Mutating a minibinder against an Anaerolineales carbohydrate-binding domain-containing protein

A phenylalanine on a surface loop, set between a proline and a tyrosine, is the landmark of this site. The target is a carbohydrate-binding domain-containing protein from Anaerolineales, possibly just one domain of it, and a 93-residue minibinder lays five strands against it. The structures are computed, and every statement about binding is a prediction drawn from the modelled interface, with nothing measured.

Target sequence: MSASTHDYTVPQVPQRWSADVNEDWHHIPPLSPFVLIDNNHPPFYQTVTRLCYDDKALYVHFECDDPDIWATMTERDEPIYDEEVAEIFLAPGEGDPTHYFEFEINPNGVLFDAKIVNMGLGHDQIEVHHEWDCPGIQWQAERNDEAQYWVATLIIPWAALVPDGPIPEIWRANFTRIERPRGQEPEFSCWSPTLSASFHEPSQFGILRFSF

Starting binder: MLKERYKEYGNIRLRYLEVEKGNKRVILSLTELRPSEDNPDYILIVHWFLIRDEGGTSKGEYERELFKFKSKEDLEKQVEEEIKKFEKKVEEL

Backbone model:
């Protein structure tokens, strides 16, 4: 089915493009709408994700609908996945990865970054190396409680992901959202459906295409 | 095929409408907030996604609008207008 083939050609931007250019994001076509993680049903809470790149970095923007924005955590690498969060999964190359990067950001602008080892031996065997801090990453989040959304940007240097180059033109990736409305069940949504209760399903990651 | 979802809790009502035909999809998502102690207004948040799948890639257009109203009647009128617009876009598929 068409939902199982998530494939996005990331637009290139000029070298002088900066991270804090909300107006430039409106001209970038978003990823297809997120779906619930273990089926093809739509989420109630919309997450609009936009990507672009240049020769230095991958640029990611999340716009997260949230009728009651909340966050209590304030320190890097705190377990923000227990609250409300937007997430990125990235691996170079076109094969189903066993090694990939995970980035998470919450409405307070708290970053969680980690290297993941997932050999497909069950979820209790997945290694999360959160002691890794992505070199040179920049990130920002901004809440707009009156307008009922929050936005986040991440600038992920290619040198941090592929330090020994070259940068592949094909990457495996997913983009996900955890929304935890108070008094309700949490909602887990993603760009490419994982077909399970976990975001850690690299065989289900979508494809990002670059032309370097 | 029409996909519909509806959820209501507290002062929040959520609706999702989607029709897919061939390689195109029209999606309308509505969030309604009734007045609360912190905000006396009725709020409507409207998301539109217009998706086209073309030869192994997908293209999409996205719009988000926020409306504030002083009355329930004005909110309901806007919801009806958005649903009529959805039905019209579906006819154009």
């Amino acid at each position: 089915m068409s939902a199982s083939t998530h494939d996005y050609t990331v637009p290139q931007v000029p070298q002088r493009w900066s991270a804090d250019v909300n107006e430039d994001w409106h001209h970038i076509p978003p990823l297809s709408p997120f779906v619930l993680i273990d089926n093809n049903h739509p989420p109630f809470y919309q997450t609009v994700t936009r990507l672009c790149y240049d020769d230095k970095a991958l640029y990611v923007h999340f716009e997260c609908d949230d009728p009651d924005i909340w966050a209590t955590m304030t320190e890097r690498d705190e377990p923000i996945y227990d609250e409300e969060v937007a997430e990125i999964f990235l691996a170079p190359g076109e094969g189903d990865p066993t090694h990939y990067f995970e980035f998470e950001i919450n409405p307070n602008g708290v970053l969680f970054d980690a290297k993941i080892v997932n050999m497909g031996l069950g979820h209790d065997q997945i290694e999360v190396h959160h002691e890794w801090d992505c070199p040179g990453i920049q990130w920002q989040a901004e809440r707009n409680d009156e307008a009922q959304y929050w936005v986040a940007t991440l600038i992920i240097p290619w040198a941090a992901l592929v330090p020994d180059g070259p940068i592949p033109e094909i990457w495996r990736a997913n983009f996900t959202r955890i929304e935890r409305p108070r008094g309700q069940e949490p909602e887990f949504s993603c760009w490419s459906p994982t077909l399970s209760a976990s975001f850690h399903e690299p065989s289900q990651f979508g494809i990002l295409r670059f032309s370097f | 095929m029409l996909k519909e979802r509806y959820k209501e809790y507290g002062n929040i009502r959520l609706r999702y409408l989607e029709v897919e035909k061939g390689n195109k999809r029209v999606i309308l998502s509505l969030t309604e907030l009734r007045p609360s102690e912190d905000n006396p207004d009725y709020i409507l948040i409207v998301h539109w996604f217009l998706i086209r799948d073309e030869g192994g890639t997908s293209k999409g257009e996205y719009e988000r609008e926020l409306f504030k109203f002083k009355s329930k009647e004005d909110l309901e009128k806007q919801v009806e207008e958005e649903i009529k617009k959805f039905e019209k876009k579906v006819e154009e598929l």

Each variant is made from the baseline, meaning the best design so far, and compared with it. All mutations are in the binder.

The first variant combines K to Y at position 3, in strand 1, with T to H at loop position 57. K3 only grazes target N40, and T57 brushes target D7 and T9. Predicted affinity decreases, so the pair is dropped. Y3 hydrogen bonds to target H41 and rests on H41 and P42, while H57 stays peripheral. Binder R5 loses its own packing on P42, so the tyrosine may compete with it, though neither mutation is tested alone.

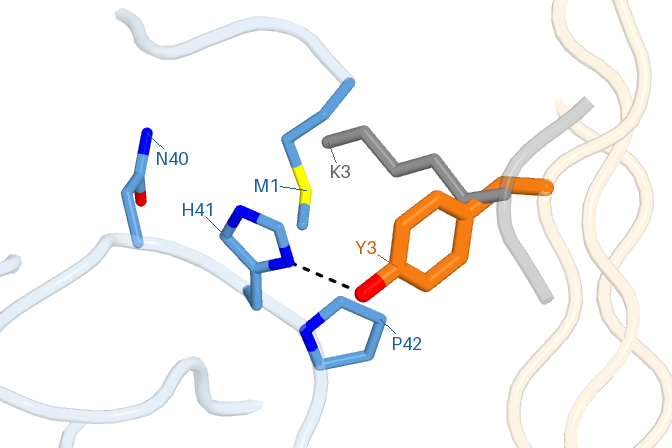
K to Y at position 3 beside target N40, H41 and P42, with the old side chain gray, the new one orange and target residues blue. Each close-up shows one of several predicted models, with close polar atoms joined by dashes; a bond that most other predictions lack is treated as absent in the text.

Next is L to Q at position 33, where the strand 3 leucine lightly touches target P67 and Q148. Predicted binding is unchanged, and leucine stays. The glutamine hydrogen bonds to Q148, which may only repay the cost of taking both amides out of water.

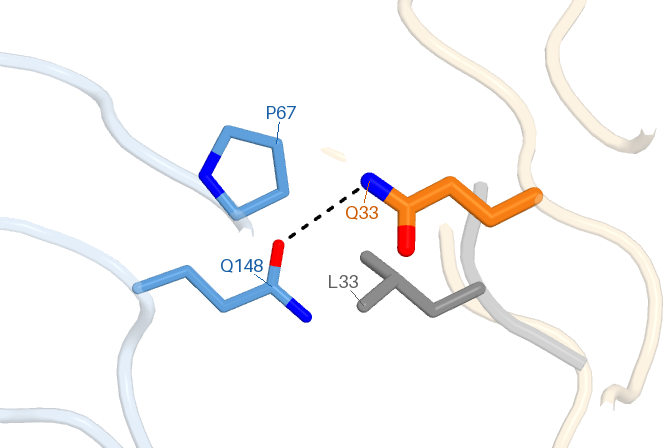
L to Q at position 33, with target P67 and Q148.

In strand 4, F to Y at position 49 alters a ring lying against target P33, Q46 and V48. Predicted affinity holds steady, and the mutation is not kept. Tyrosine retains only the P33 packing, perhaps because the ring adjusts to accommodate its hydroxyl.

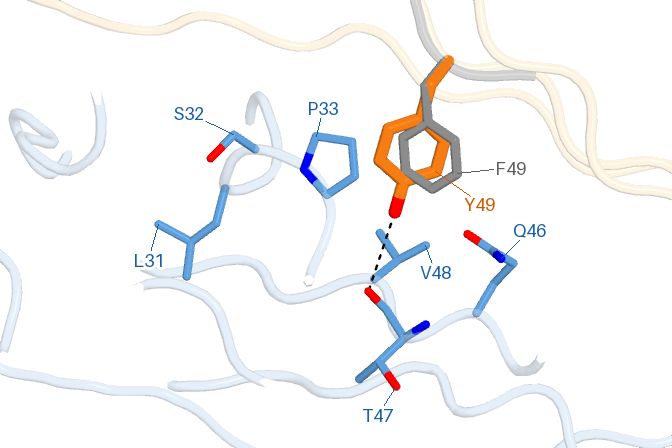
F to Y at position 49 among target P33, Q46 and V48.

Along the same strand, I to L at position 51 reshapes a side chain resting on target P33. The modelled interaction is about as strong as before, so isoleucine remains. Leucine reaches the same proline, suggesting that either branching pattern can supply this nonpolar contact.

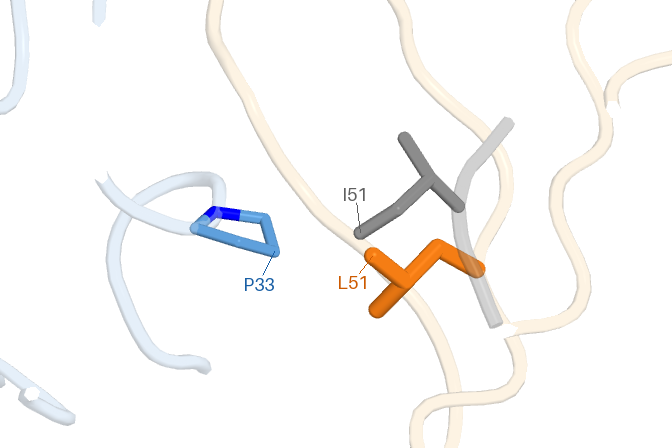
I to L at position 51 next to target P33.

F to L at position 49 replaces the ring on target P33, Q46 and V48 with an aliphatic group. This is computed to be unfavorable and is discarded. Leucine makes no lasting target contact, probably because it is too small to span the gap.

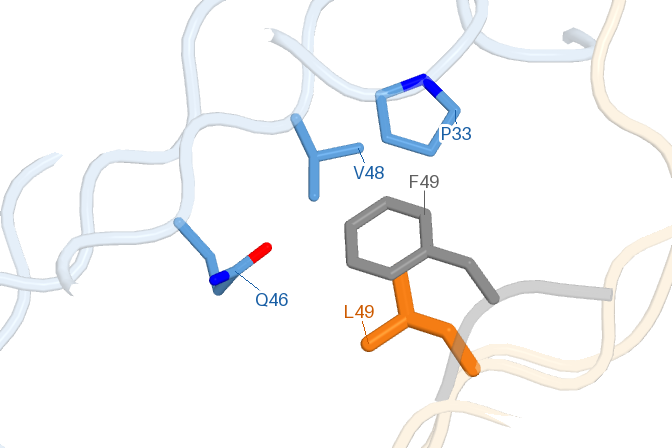
F to L at position 49, with target P33, Q46 and V48.

F to W at position 49 puts an indole in place of that same phenyl ring on target P33, Q46 and V48. Predicted affinity rises sharply, and this becomes the baseline. W49 keeps P33 and V48, reaches target P30 and hydrogen bonds to Q46, while binder S29 gives up its bond to Q46. Reach and ring area plausibly explain the series: leucine falls short, phenylalanine and tyrosine are comparable, and tryptophan covers more surface while offering an NH donor.

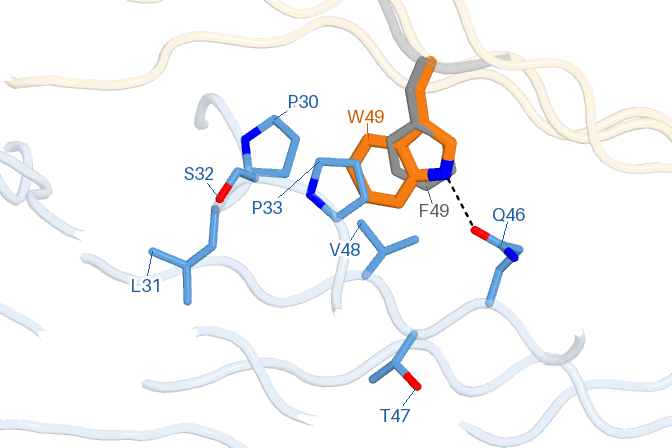
F to W at position 49 among target P30, P33, Q46 and V48.

In strand 5, R to L at position 64 replaces an arginine that forms a salt bridge with target D65, hydrogen bonds to the target backbone at A147 and Q148, and leans on Y149. Predicted affinity falls steeply, so arginine is retained. Leucine finds no steady partner, and the binder adopts a different pose. The arginine likely anchors the sheet through a combination of charge, length and hydrogen bond donors that leucine lacks.

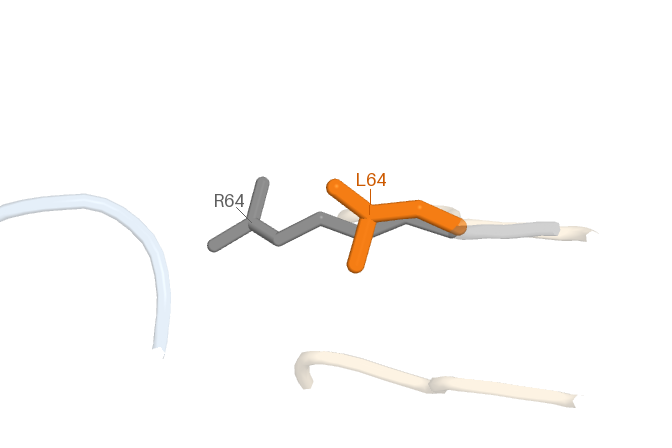
R to L at position 64, with the old binder overlaid on the new pose and no target residue near enough to draw.

I to V at position 12 shortens a strand 2 residue that sits against target P67. There is little change in predicted binding, and the baseline stands. Valine no longer holds the proline, which suggests this contact contributes little.

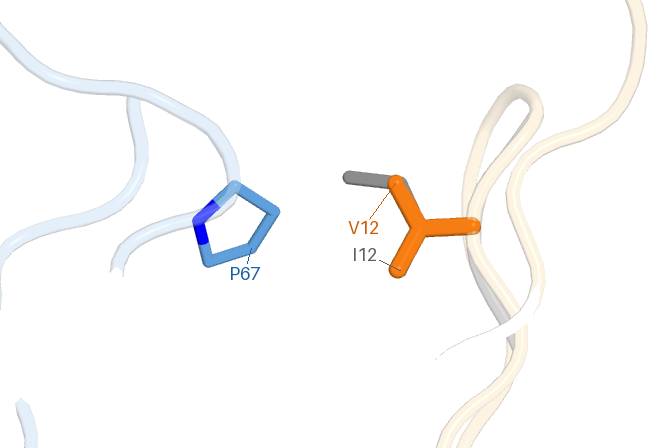
I to V at position 12 near target P67.

Another variant pairs H to F at position 47 with Y to R at position 62. H47, in strand 4, contacts target Q46 and hydrogen bonds to target D65, while Y62, in strand 5, lies on target V48. The modelled interaction gets weaker, and both are rejected. F47 packs against Q46 and V48 but cannot bond to D65. R62 keeps V48 and gains a salt bridge to target E63, yet sits near the positive target R50. Binder W49 also loses its bond to Q46. Lost hydrogen bonds, charge repulsion or both could be responsible.

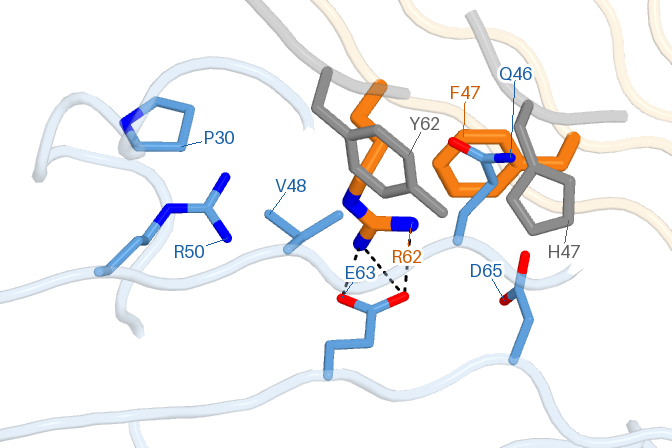
H to F at position 47 and Y to R at position 62, with target Q46, V48, R50, E63 and D65.

In the loops, N to K at position 39 comes with G to Y at position 56. N39 has no regular target partner, and G56 just brushes target D7. Predicted binding is improved, and both mutations join W49 in the baseline. Y56 packs against target Y8, whereas K39 only skims target Q148. Binder E54 now meets target T5, and target S32 gains packing from binder W49 and a backbone hydrogen bond with binder G55. A wider interface around this loop is a plausible reason, but the two mutations are not separated.

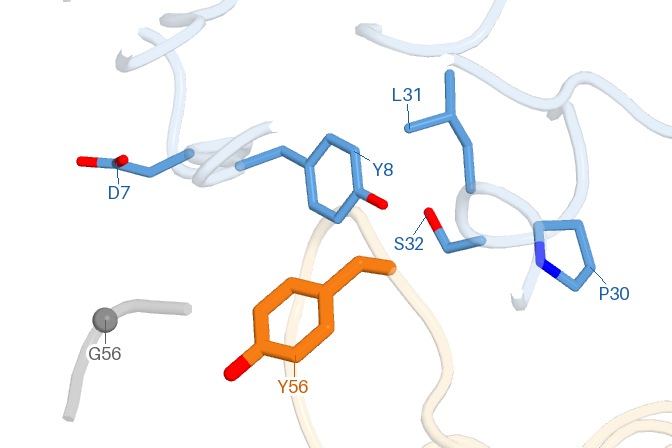
G to Y at position 56 near target D7, Y8 and S32, with the old binder overlaid on the new pose.

Back in strand 1, K to R at position 7 changes a lysine lying along target F44 and Q184. Predicted binding is reduced, so lysine stays. R7 keeps F44, bonds to the target backbone at P42 and forms a salt bridge with target E187. However, the pose shifts, binder R5 loses its P42 bond and F44 packing, and binder Y9 loses its bond to target Y45. The new contacts appear not to cover what the neighbors give up.

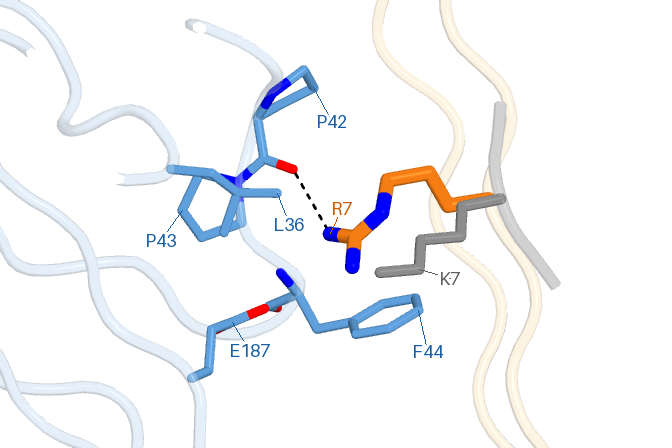
K to R at position 7 near target P42, F44 and E187, with the old binder overlaid on the new pose.

D to K at position 53 and G to A at position 60 together change two loop residues with no persistent target contact. Predicted affinity stays level, and neither is adopted. K53 remains free, while A60 grazes target P29 through S32. The binder's W49 and G55 contacts with target S32 disappear, as does E54 packing on target T5, at no evident net cost.

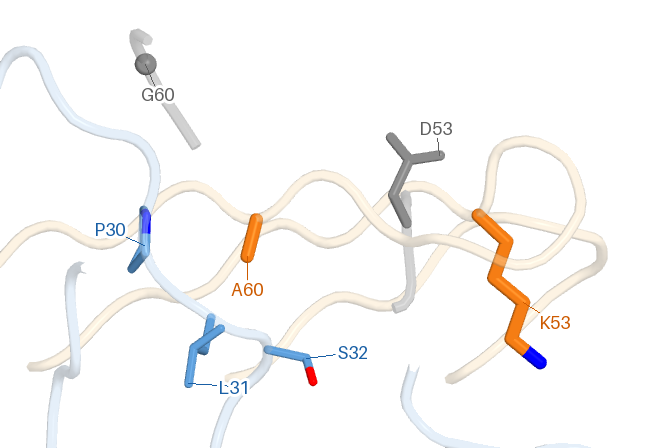
D to K at position 53 and G to A at position 60, with target P30, L31 and S32 and the old binder overlaid on the new pose.

Taken alone, D to K at position 53 reverses the charge of that unengaged aspartate. Predicted affinity falls, and the baseline keeps D53. The lysine touches target S4, binder Y56 picks up target D7 and R209, and the same S32 and T5 contacts are lost. Since the preceding pair loses them too, the contacts do not explain the drop.

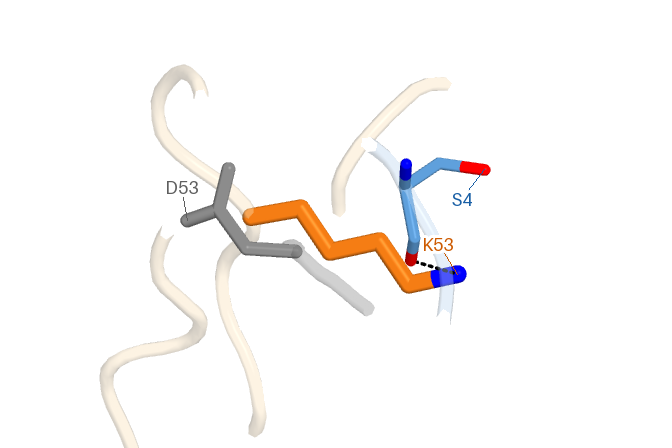
D to K at position 53 beside target S4.

L to E at position 33 is then combined with D to K at position 53. In this baseline L33 rests on target Q148, and D53 has no steady partner. The pair is computed to be unfavorable and is set aside. E33 only skims target P67 and Q148, and K53 hardly reaches target D7. A carboxylate may suit this spot poorly, but K53 alone already lowers predicted affinity.

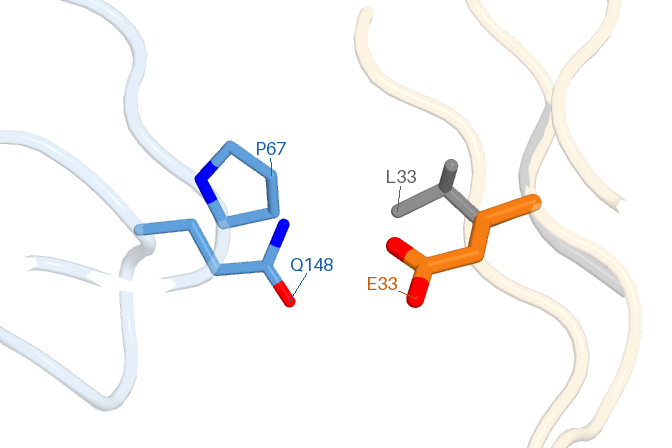
L to E at position 33 near target P67 and Q148, with the old binder overlaid on the new pose.

By itself, G to A at position 60 adds a methyl where glycine makes no stable contact. Predicted binding is unchanged, and glycine remains. Alanine brushes target P30, L31 and S32, and the same S32 and T5 contacts go again. It thus seems neutral alone yet able to offset K53, for reasons the contacts leave unclear.

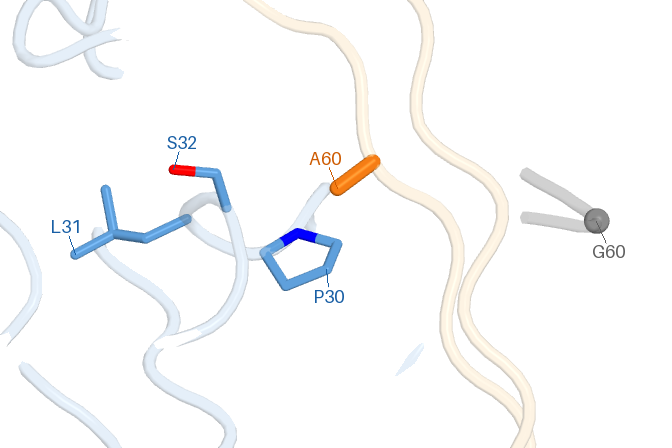
G to A at position 60 near target P30, L31 and S32, with the old binder overlaid on the new pose.

L to E at position 50, in strand 4, accompanies K to L at position 89, in the helix. Neither original residue steadily engages the target. Predicted affinity decreases, and the variant is dropped. The new residues make no steady contact either. An indirect effect on the binder's fold is possible, since glutamate is generally less at home in a strand than leucine, but the interface offers no clear explanation.

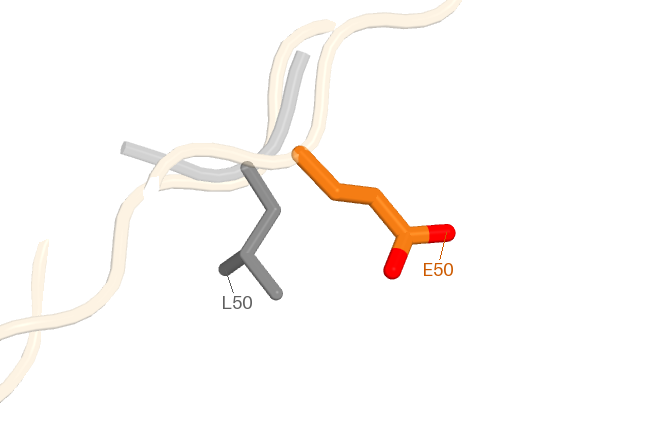
L to E at position 50, with no target residue near enough to draw.

Y to E at position 9 replaces a strand 1 tyrosine that hydrogen bonds to target Y45 and lies against target P181 and Q184. The modelled interaction gets weaker, so tyrosine is kept. Glutamate settles against target F44 instead, the pose shifts, and binder R5 loses its P42 bond and F44 packing. The ring and its hydroxyl probably help hold this strand in position.

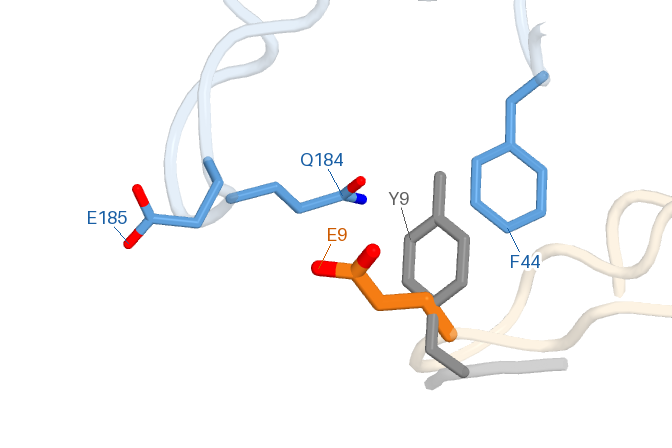
Y to E at position 9 near target F44, Q184 and E185, with the old binder overlaid on the new pose.

The best design overall carries N to K at position 39, F to W at position 49 and G to Y at position 56. Its predicted binding is greatly improved over the start, and its interface is modelled with confidence.

Final binder: MLKERYKEYGNIRLRYLEVEKGNKRVILSLTELRPSEDKPDYILIVHWWLIRDEGYTSKGEYERELFKFKSKEDLEKQVEEEIKKFEKKVEEL

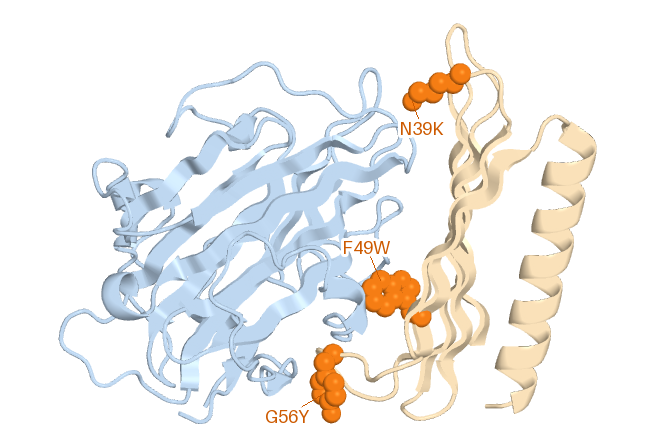
The final complex, with the target pale blue, the binder pale orange and side chains that differ from the start as orange spheres.

For this target, the predictions most clearly favor tryptophan at binder position 49, covering target P33 and V48 and bonding to Q46, and arginine at 64, engaging target D65 and the backbone at A147. Around target P42, F44 and Y45, they favor keeping the arrangement of binder R5, K7 and Y9. Paired mutations give less direct support for a hydrogen-bonding histidine at 47, an uncharged aromatic at 62, and tyrosine at 56 against target Y8 together with lysine at 39. Binder positions 12, 33, 51 and 60 tolerate modest substitutions. The predictions argue against leucine at 49 or 64, glutamate at 9, lysine alone at 53, and new strand 1 contacts that come at the expense of those their neighbors already make.